The most distinctive feature of this site is a glutamate at one edge of a largely greasy helical surface. It belongs to the target, a DUF1841 family protein from Planctomycetota, shown here in full or as one domain:
Target sequence: MTKKRRHNEKLSEDDALQLVLKSHPEWRRQWERGTLPDEMLGEDGEPMSPHMHLQIHVVVERQLADDEPKGVVAVARELEQLGVSKHEVRHAIGRAVANQLWKLMHELREFDVDEYMAELREIVKSYQ

The binder is a nanobody, numbered sequentially along the chain shown rather than by an antibody scheme:
Starting binder sequence: EVQLVESGGGLVQAGGSLRLSCVASGITFISLVMAWYRQPPGNERDWVATIVDGRINYADSVKGRFTVSRDNAKNTLYLQMNSLEPEDTATYYCWDFLRRIWGQGTLVTVSS

The glutamate is target E13. In the starting model, binder R99 in CDR3 formed a salt bridge with it, and T28 in CDR1 hydrogen-bonded to it. Beyond it, target M52, Q55, I56, V58, V59, L101, L104 and M105 lined helices, while L108, E110 and F111 sat in a loop. Binder CDR1 lay along Q55, and F97 in CDR3 reached L101 and L104.

All the structures and binding outcomes here were computed; none was measured in a laboratory. Each trial altered the running best, at first the starting binder, and a new version was carried forward only if it was predicted to bind better.

### Trial 1: F29Y/L98Q

Following F29Y/L98Q, the target was predicted to be bound far worse than by the running best, which stayed unchanged. F29 in CDR1 had touched target E13, Q55 and V58, and L98 in CDR3 had rested on Q55. The new version gave no reliable model, so its contacts cannot be read. One possible reason is that glutamine gave up L98's greasy surface.

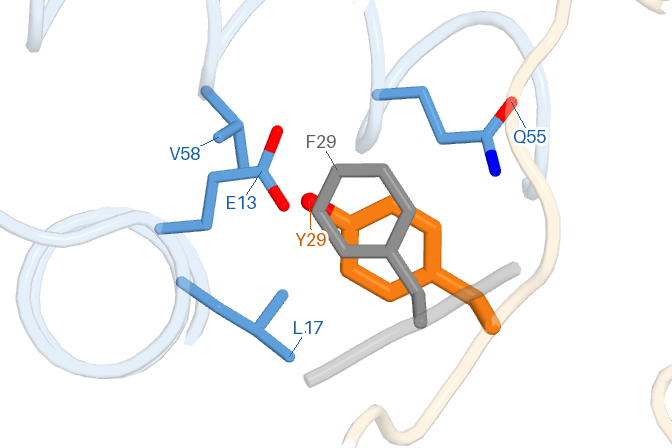
Close-up of F29Y, with the old side chain in gray, the new one in orange and target residues E13, L17, Q55 and V58 in blue. These views use one predicted model apiece and draw its polar contacts as dashes; the text counts only contacts that most of the models share.

### Trial 2: F29Y/L32I/R100L

What F29Y/L32I/R100L did, basically, was leave predicted binding about as it was, so the running best stayed. Y29 touched target L17, W31 and Q55, while I32 in CDR1 kept L32's contacts with H51, M52 and Q55. In CDR3, L100 lost R100's salt bridge with target E68 but still met F111. Isoleucine's similarity to leucine may explain why position 32 changed so little.

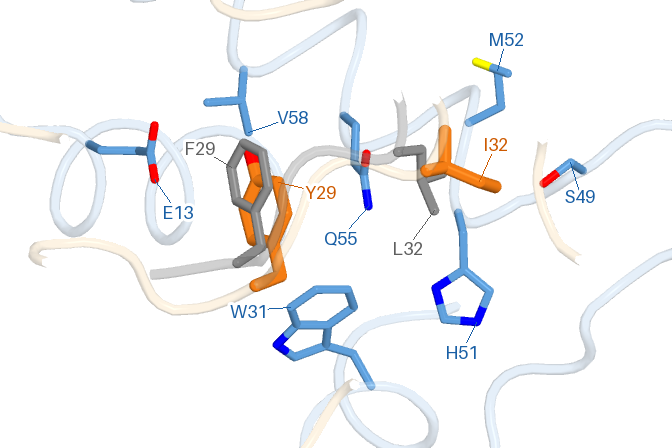
Close-up of F29Y and L32I near target residues E13, W31, H51, M52, Q55 and V58.

### Trial 3: S31G/V33E

Our calculations indicated that S31G/V33E strongly disfavored complex formation with the target, and the running best was kept. Both positions are in CDR1: S31 had only grazed target Q55, whereas V33 had sat against M52 and L101. No dependable model emerged. Glutamate's charge was probably a poor match for those two greasy residues, though the pair was not separated.

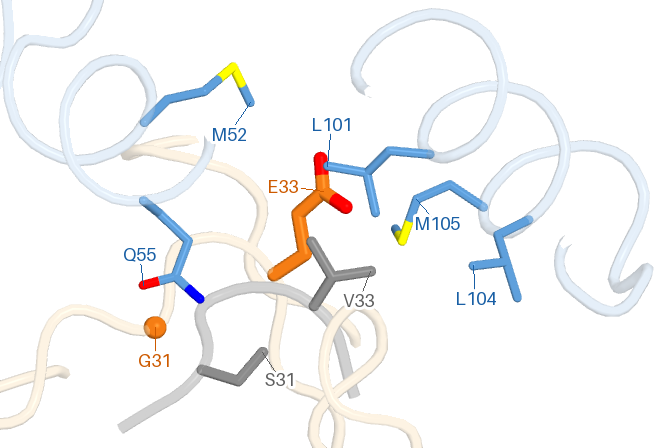
Close-up of S31G and V33E near target residues M52, Q55, L101, L104 and M105.

### Trial 4: F29M/R100K

What F29M/R100K did to predicted binding was weaken it greatly, and neither replacement was carried forward. M29 still met target Q55 and V58 and gained L17 and W31, but lost E13. K100 kept F111 and lost the salt bridge with E68. Elsewhere, binder T50 in CDR2 came away from target L104. Methionine's lack of an aromatic ring may have mattered; the contacts alone do not settle it.

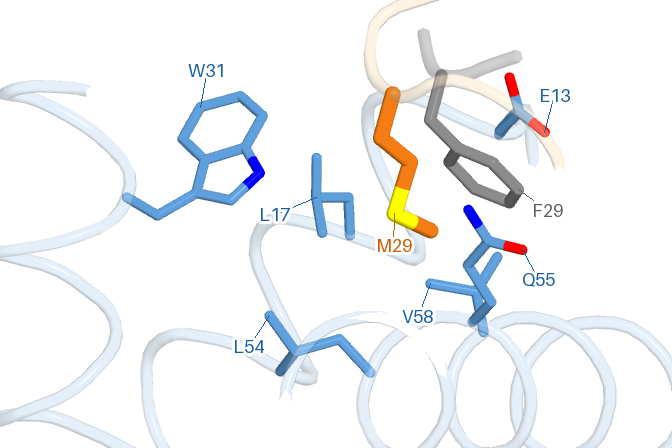
Close-up of F29M near target residues E13, L17, W31, L54, Q55 and V58.

### Trial 5: L98F/R100Q

Following L98F/R100Q, the target was predicted to be bound better than by the running best, and both replacements were carried forward. L98 had touched only target Q55; F98 also reached M52, I56 and V59. Q100 kept F111 but lost the salt bridge with E68. The larger greasy surface of phenylalanine plausibly helped, though the two changes came together.

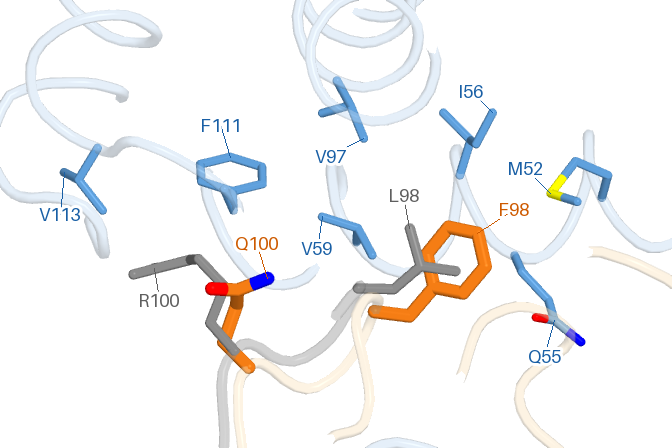
Close-up of L98F and R100Q near target residues M52, Q55, I56, V59 and F111.

### Trial 6: I27V/I30D/F98Y

What I27V/I30D/F98Y did, basically, was greatly reduce predicted binding, so the running best stood. In CDR1, V27 still just brushed target E13, and D30 kept its backbone hydrogen bond to Q55. Y98 kept Q55 but lost M52, I56 and V59. Tyrosine's hydroxyl may have suited that greasy patch poorly, although I30D also brought in a charge.

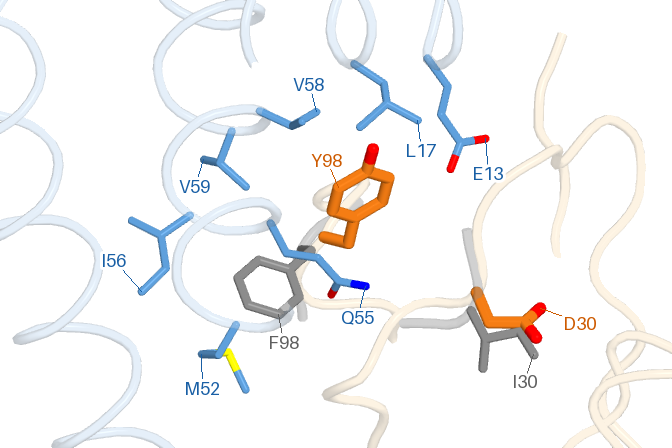
Close-up of I30D and F98Y near target residues E13, M52, Q55, I56, V58 and V59.

### Trial 7: I30N/L32Y/F97R

Our calculations indicated that I30N/L32Y/F97R strongly disfavored complex formation with the target; the running best was retained. F97 had covered target Q100, L101, L104 and F111, while I30 and L32 had both made backbone hydrogen bonds to Q55. The new version had no trustworthy placement. A charged arginine in place of F97 was a likely burden, but no replacement was tested alone.

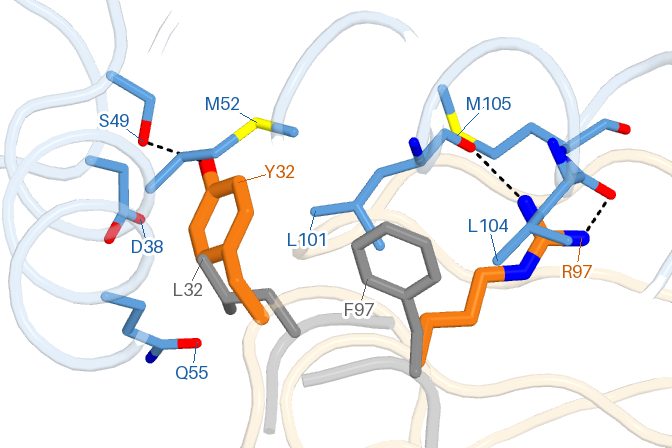
Close-up of L32Y and F97R near target residues M52, Q55, L101, L104 and M105.

### Trial 8: V33A/F98L

What V33A/F98L did to predicted binding was leave it about as it was, and the running best did not change. A33 lost target M52 and merely grazed L101. L98 held on to Q55 and V59 but gave up M52 and I56. Since both new side chains were still nonpolar, the greasy character of the surface may have been preserved well enough.

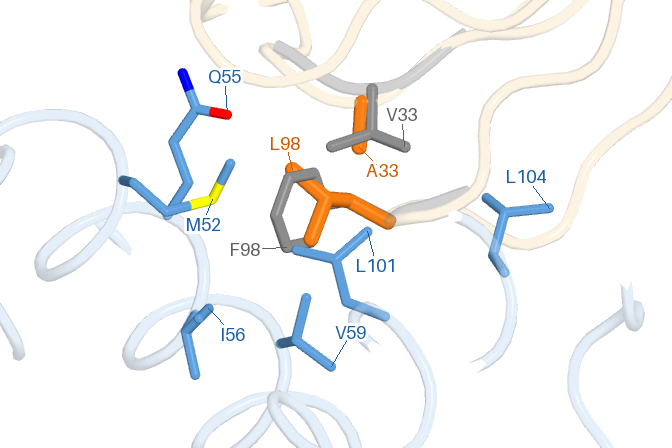
Close-up of V33A and F98L near target residues M52, Q55, I56, V59, L101 and L104.

### Trial 9: F29K/I30L/S31G

Following F29K/I30L/S31G, the target was predicted to be bound far worse than by the running best, so none of the three was kept. All lie in CDR1, and none of the new residues held a lasting contact with the target. Binder L32 also lost its backbone hydrogen bond to target Q55. Swapping an aromatic ring for a charged chain at position 29 may have contributed.

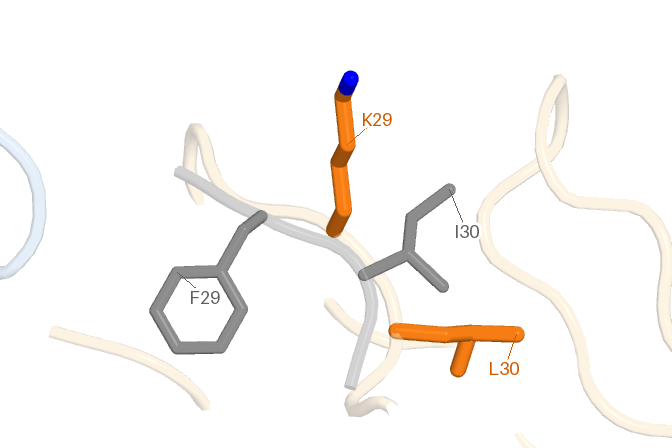
Close-up of F29K and I30L, with the old binder laid onto the new pose and no target residue close enough to be drawn.

### Trial 10: T28S/V33A/R55K

What T28S/V33A/R55K did, basically, was boost predicted binding, and all three replacements joined the running best. S28 kept its backbone hydrogen bond to target E13 but lost T28's side-chain bond and its contact with D14. A33 only skimmed L101, and K55 in CDR2, like R55, had no steady contact. Binder D53 gained target M52. These contacts do not explain the improvement.

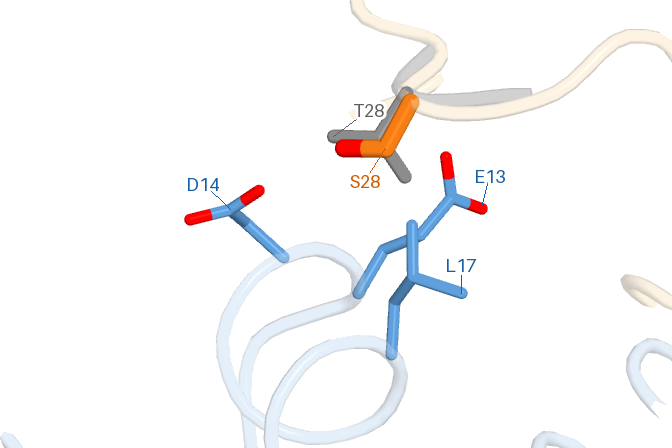
Close-up of T28S near target residues E13, D14 and L17.

### Trial 11: I30T/S31E/Q100V

Our calculations indicated that I30T/S31E/Q100V strongly disfavored complex formation with the target, leaving the running best in place. T30 kept the backbone hydrogen bond to target Q55, and E31 brushed Q55 much as S31 had. V100 lost Q100's contact with F111. Binder S28 and D53 even gained hydrogen bonds, to target D14 and S49, so the contacts do not account for so large a drop.

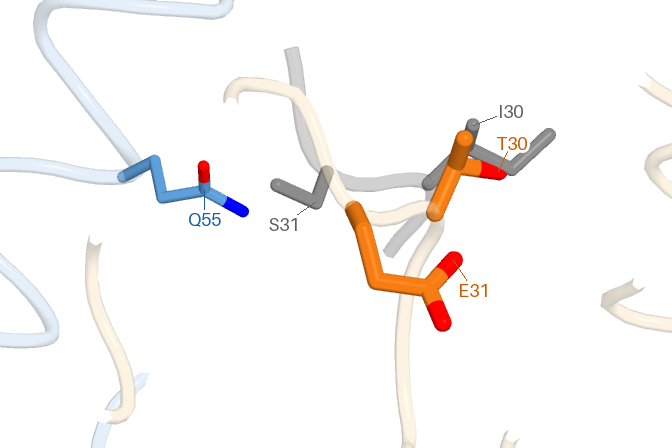
Close-up of I30T and S31E near target residue Q55.

### Trial 12: S31N/F97L

What S31N/F97L did to predicted binding was weaken it greatly, and the running best was left alone. N31 touched target Q55 as lightly as S31 had. F97 had covered V97, Q100, L101, L104 and F111; L97 kept only L101. Leucine's smaller, nonaromatic side chain probably left much of that surface uncovered.

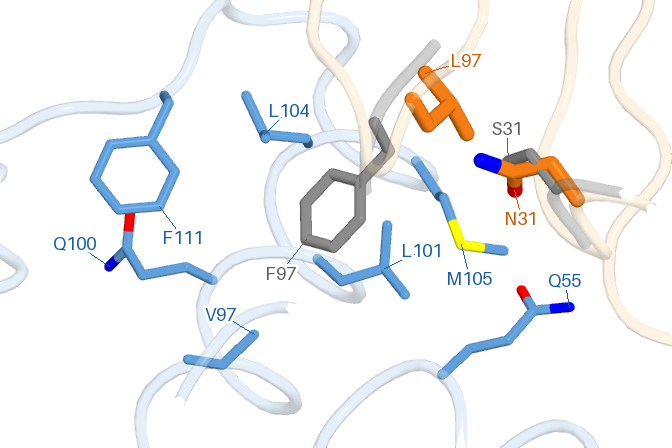
Close-up of S31N and F97L near target residues Q55, V97, Q100, L101, L104 and F111.

### Trial 13: L32N/F97W

Following L32N/F97W, the target was predicted to be bound about as well as by the running best, which was not replaced. N32 lost target H51 but added a side-chain hydrogen bond to Q55, while W97 retained every contact F97 had made. Exchanging one large aromatic residue for another may have preserved the fit in CDR3.

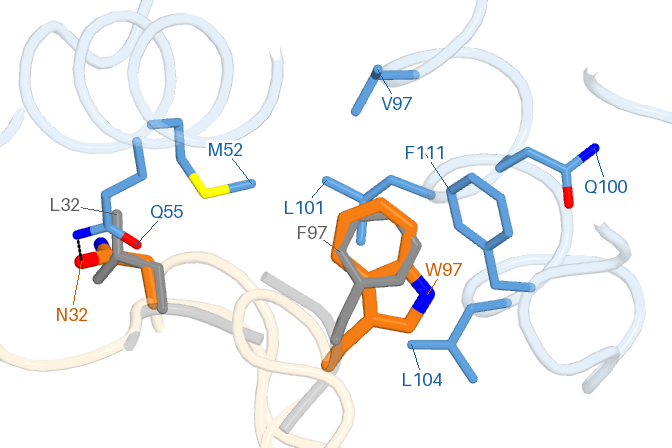
Close-up of L32N and F97W near target residues M52, Q55, V97, Q100, L101, L104 and F111.

### Trial 14: S28N/F98E

What S28N/F98E did, basically, was greatly reduce predicted binding, so the running best remained. S28 had bonded to target E13 through its backbone, and F98 had covered M52, Q55, I56 and V59. No reliable complex was modelled afterwards. A negative charge among those greasy residues is a likely cause, though S28N was not ruled out.

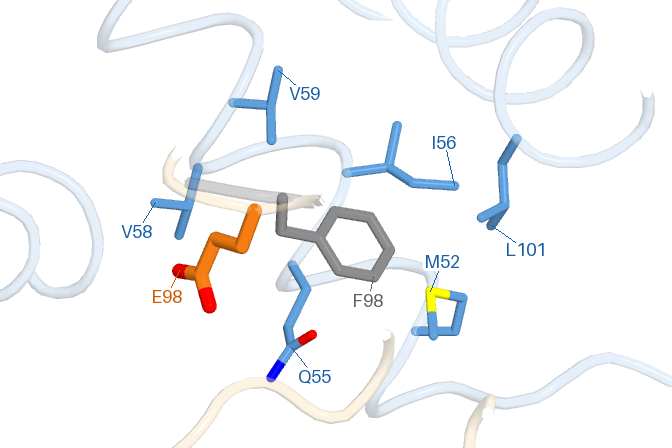
Close-up of F98E near target residues M52, Q55, I56, V58, V59 and L101.

### Trial 15: N57F/F97W

Our calculations indicated that N57F/F97W favored complex formation with the target, and both replacements were carried forward. N57 in CDR2 had only skimmed target M105; F57 lay against M105 and L108. W97 kept Q100, L101, L104 and F111 but lost V97. Binder Y37 and W95 gained hydrogen bonds to target E110. The added greasy contact from F57 may have helped, but its share was not isolated.

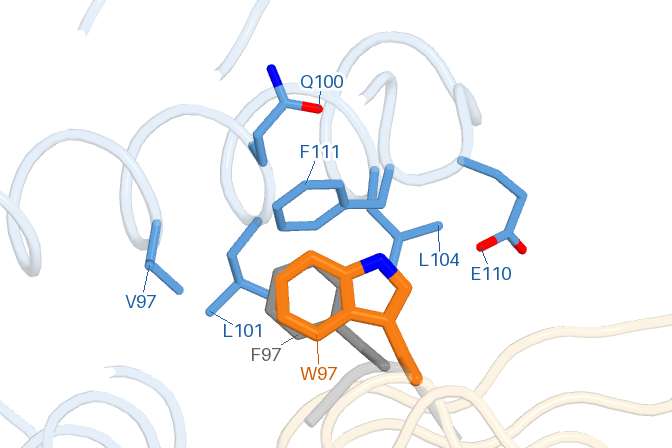
Close-up of F97W near target residues V97, Q100, L101, L104, E110 and F111.

### Trial 16: S28T/R99A

What S28T/R99A did to predicted binding was leave it about as it was, and the running best was unchanged. T28 shifted its hydrogen bonding from target E13 to D14. A99 lost R99's salt bridge with E13 and only grazed that residue. Binder V2 and I27 moved onto E13, which may have offset the loss.

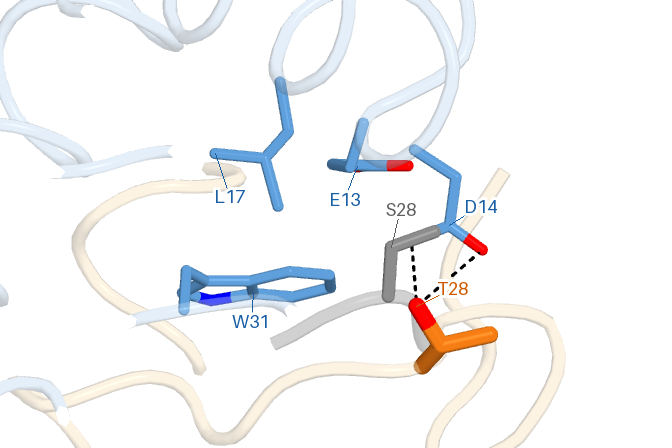
Close-up of S28T near target residues E13, D14, L17 and W31.

### Trial 17: I27A/W97D

Following I27A/W97D, the target was predicted to be bound far worse than by the running best, so neither replacement was kept. A27 grazed target E13 just as I27 had. D97 kept L104 and made a side-chain hydrogen bond to the backbone of F111, but lost Q100 and L101. A small, charged side chain was probably a poor substitute for tryptophan's broad aromatic surface.

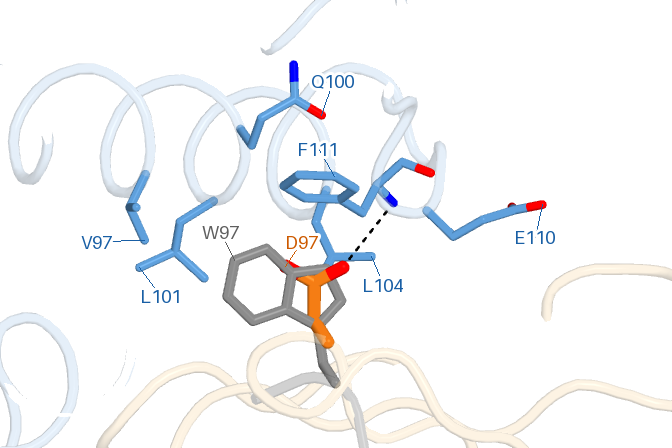
Close-up of W97D near target residues V97, Q100, L101, L104, E110 and F111.

### Trial 18: I27V/D53T/R99G

What I27V/D53T/R99G did, basically, was greatly reduce predicted binding, and the running best stayed. V27 still only brushed the target, T53 in CDR2 nearly lost M52, and G99 gave up the salt bridge with target E13. Losing that charge pairing may have hurt, but it was also lost in trial 16 without a comparable drop, so the cause remains open.

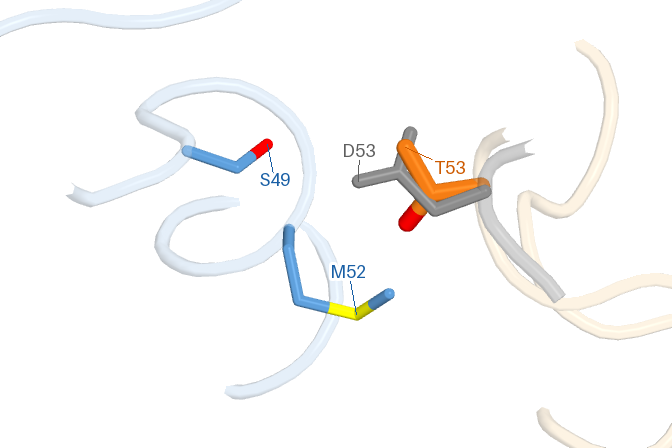
Close-up of D53T near target residues S49 and M52.

### The overall best

The best design was the version from trial 15, predicted to bind far better than the starting binder. It combined T28S, V33A, R55K, N57F, F97W, L98F and R100Q.
Final binder sequence: EVQLVESGGGLVQAGGSLRLSCVASGISFISLAMAWYRQPPGNERDWVATIVDGKIFYADSVKGRFTVSRDNAKNTLYLQMNSLEPEDTATYYCWDWFRQIWGQGTLVTVSS

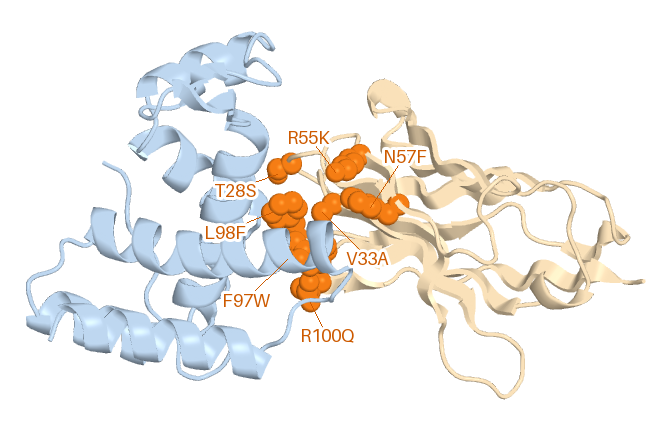
The whole final complex, with the target in pale blue, the binder in pale orange and the side chains that differ from the start as orange spheres.

### What this target wants from a binder

The predictions favor a broad, greasy CDR3. Position 97 wants a large aromatic residue over target Q100, L101, L104 and F111: phenylalanine and tryptophan served, while every version with leucine, arginine or aspartate fell far behind. Position 98 wants a nonpolar side chain facing M52, I56 and V59. Phenylalanine is the favored choice and leucine was tolerated, whereas glutamine, tyrosine and glutamate appeared only in much weaker versions.

In CDR2, phenylalanine at 57 is favored for reaching M105 and L108. In CDR1, position 33 accepts a small, uncharged residue, but glutamate is best avoided. Phenylalanine remains the safest choice at 29, as tyrosine gave mixed results and methionine and lysine came with large losses. I30 and S31 are best kept, with the caution that their replacements were never tested alone.

At the E13 edge, serine or threonine at 28 is reasonable. R99 offers a sensible charge match, but its salt bridge does not look strictly essential. At 100, glutamine is favored, and the original salt bridge with E68 appears dispensable. Above all, avoid placing charge against the greasy helices.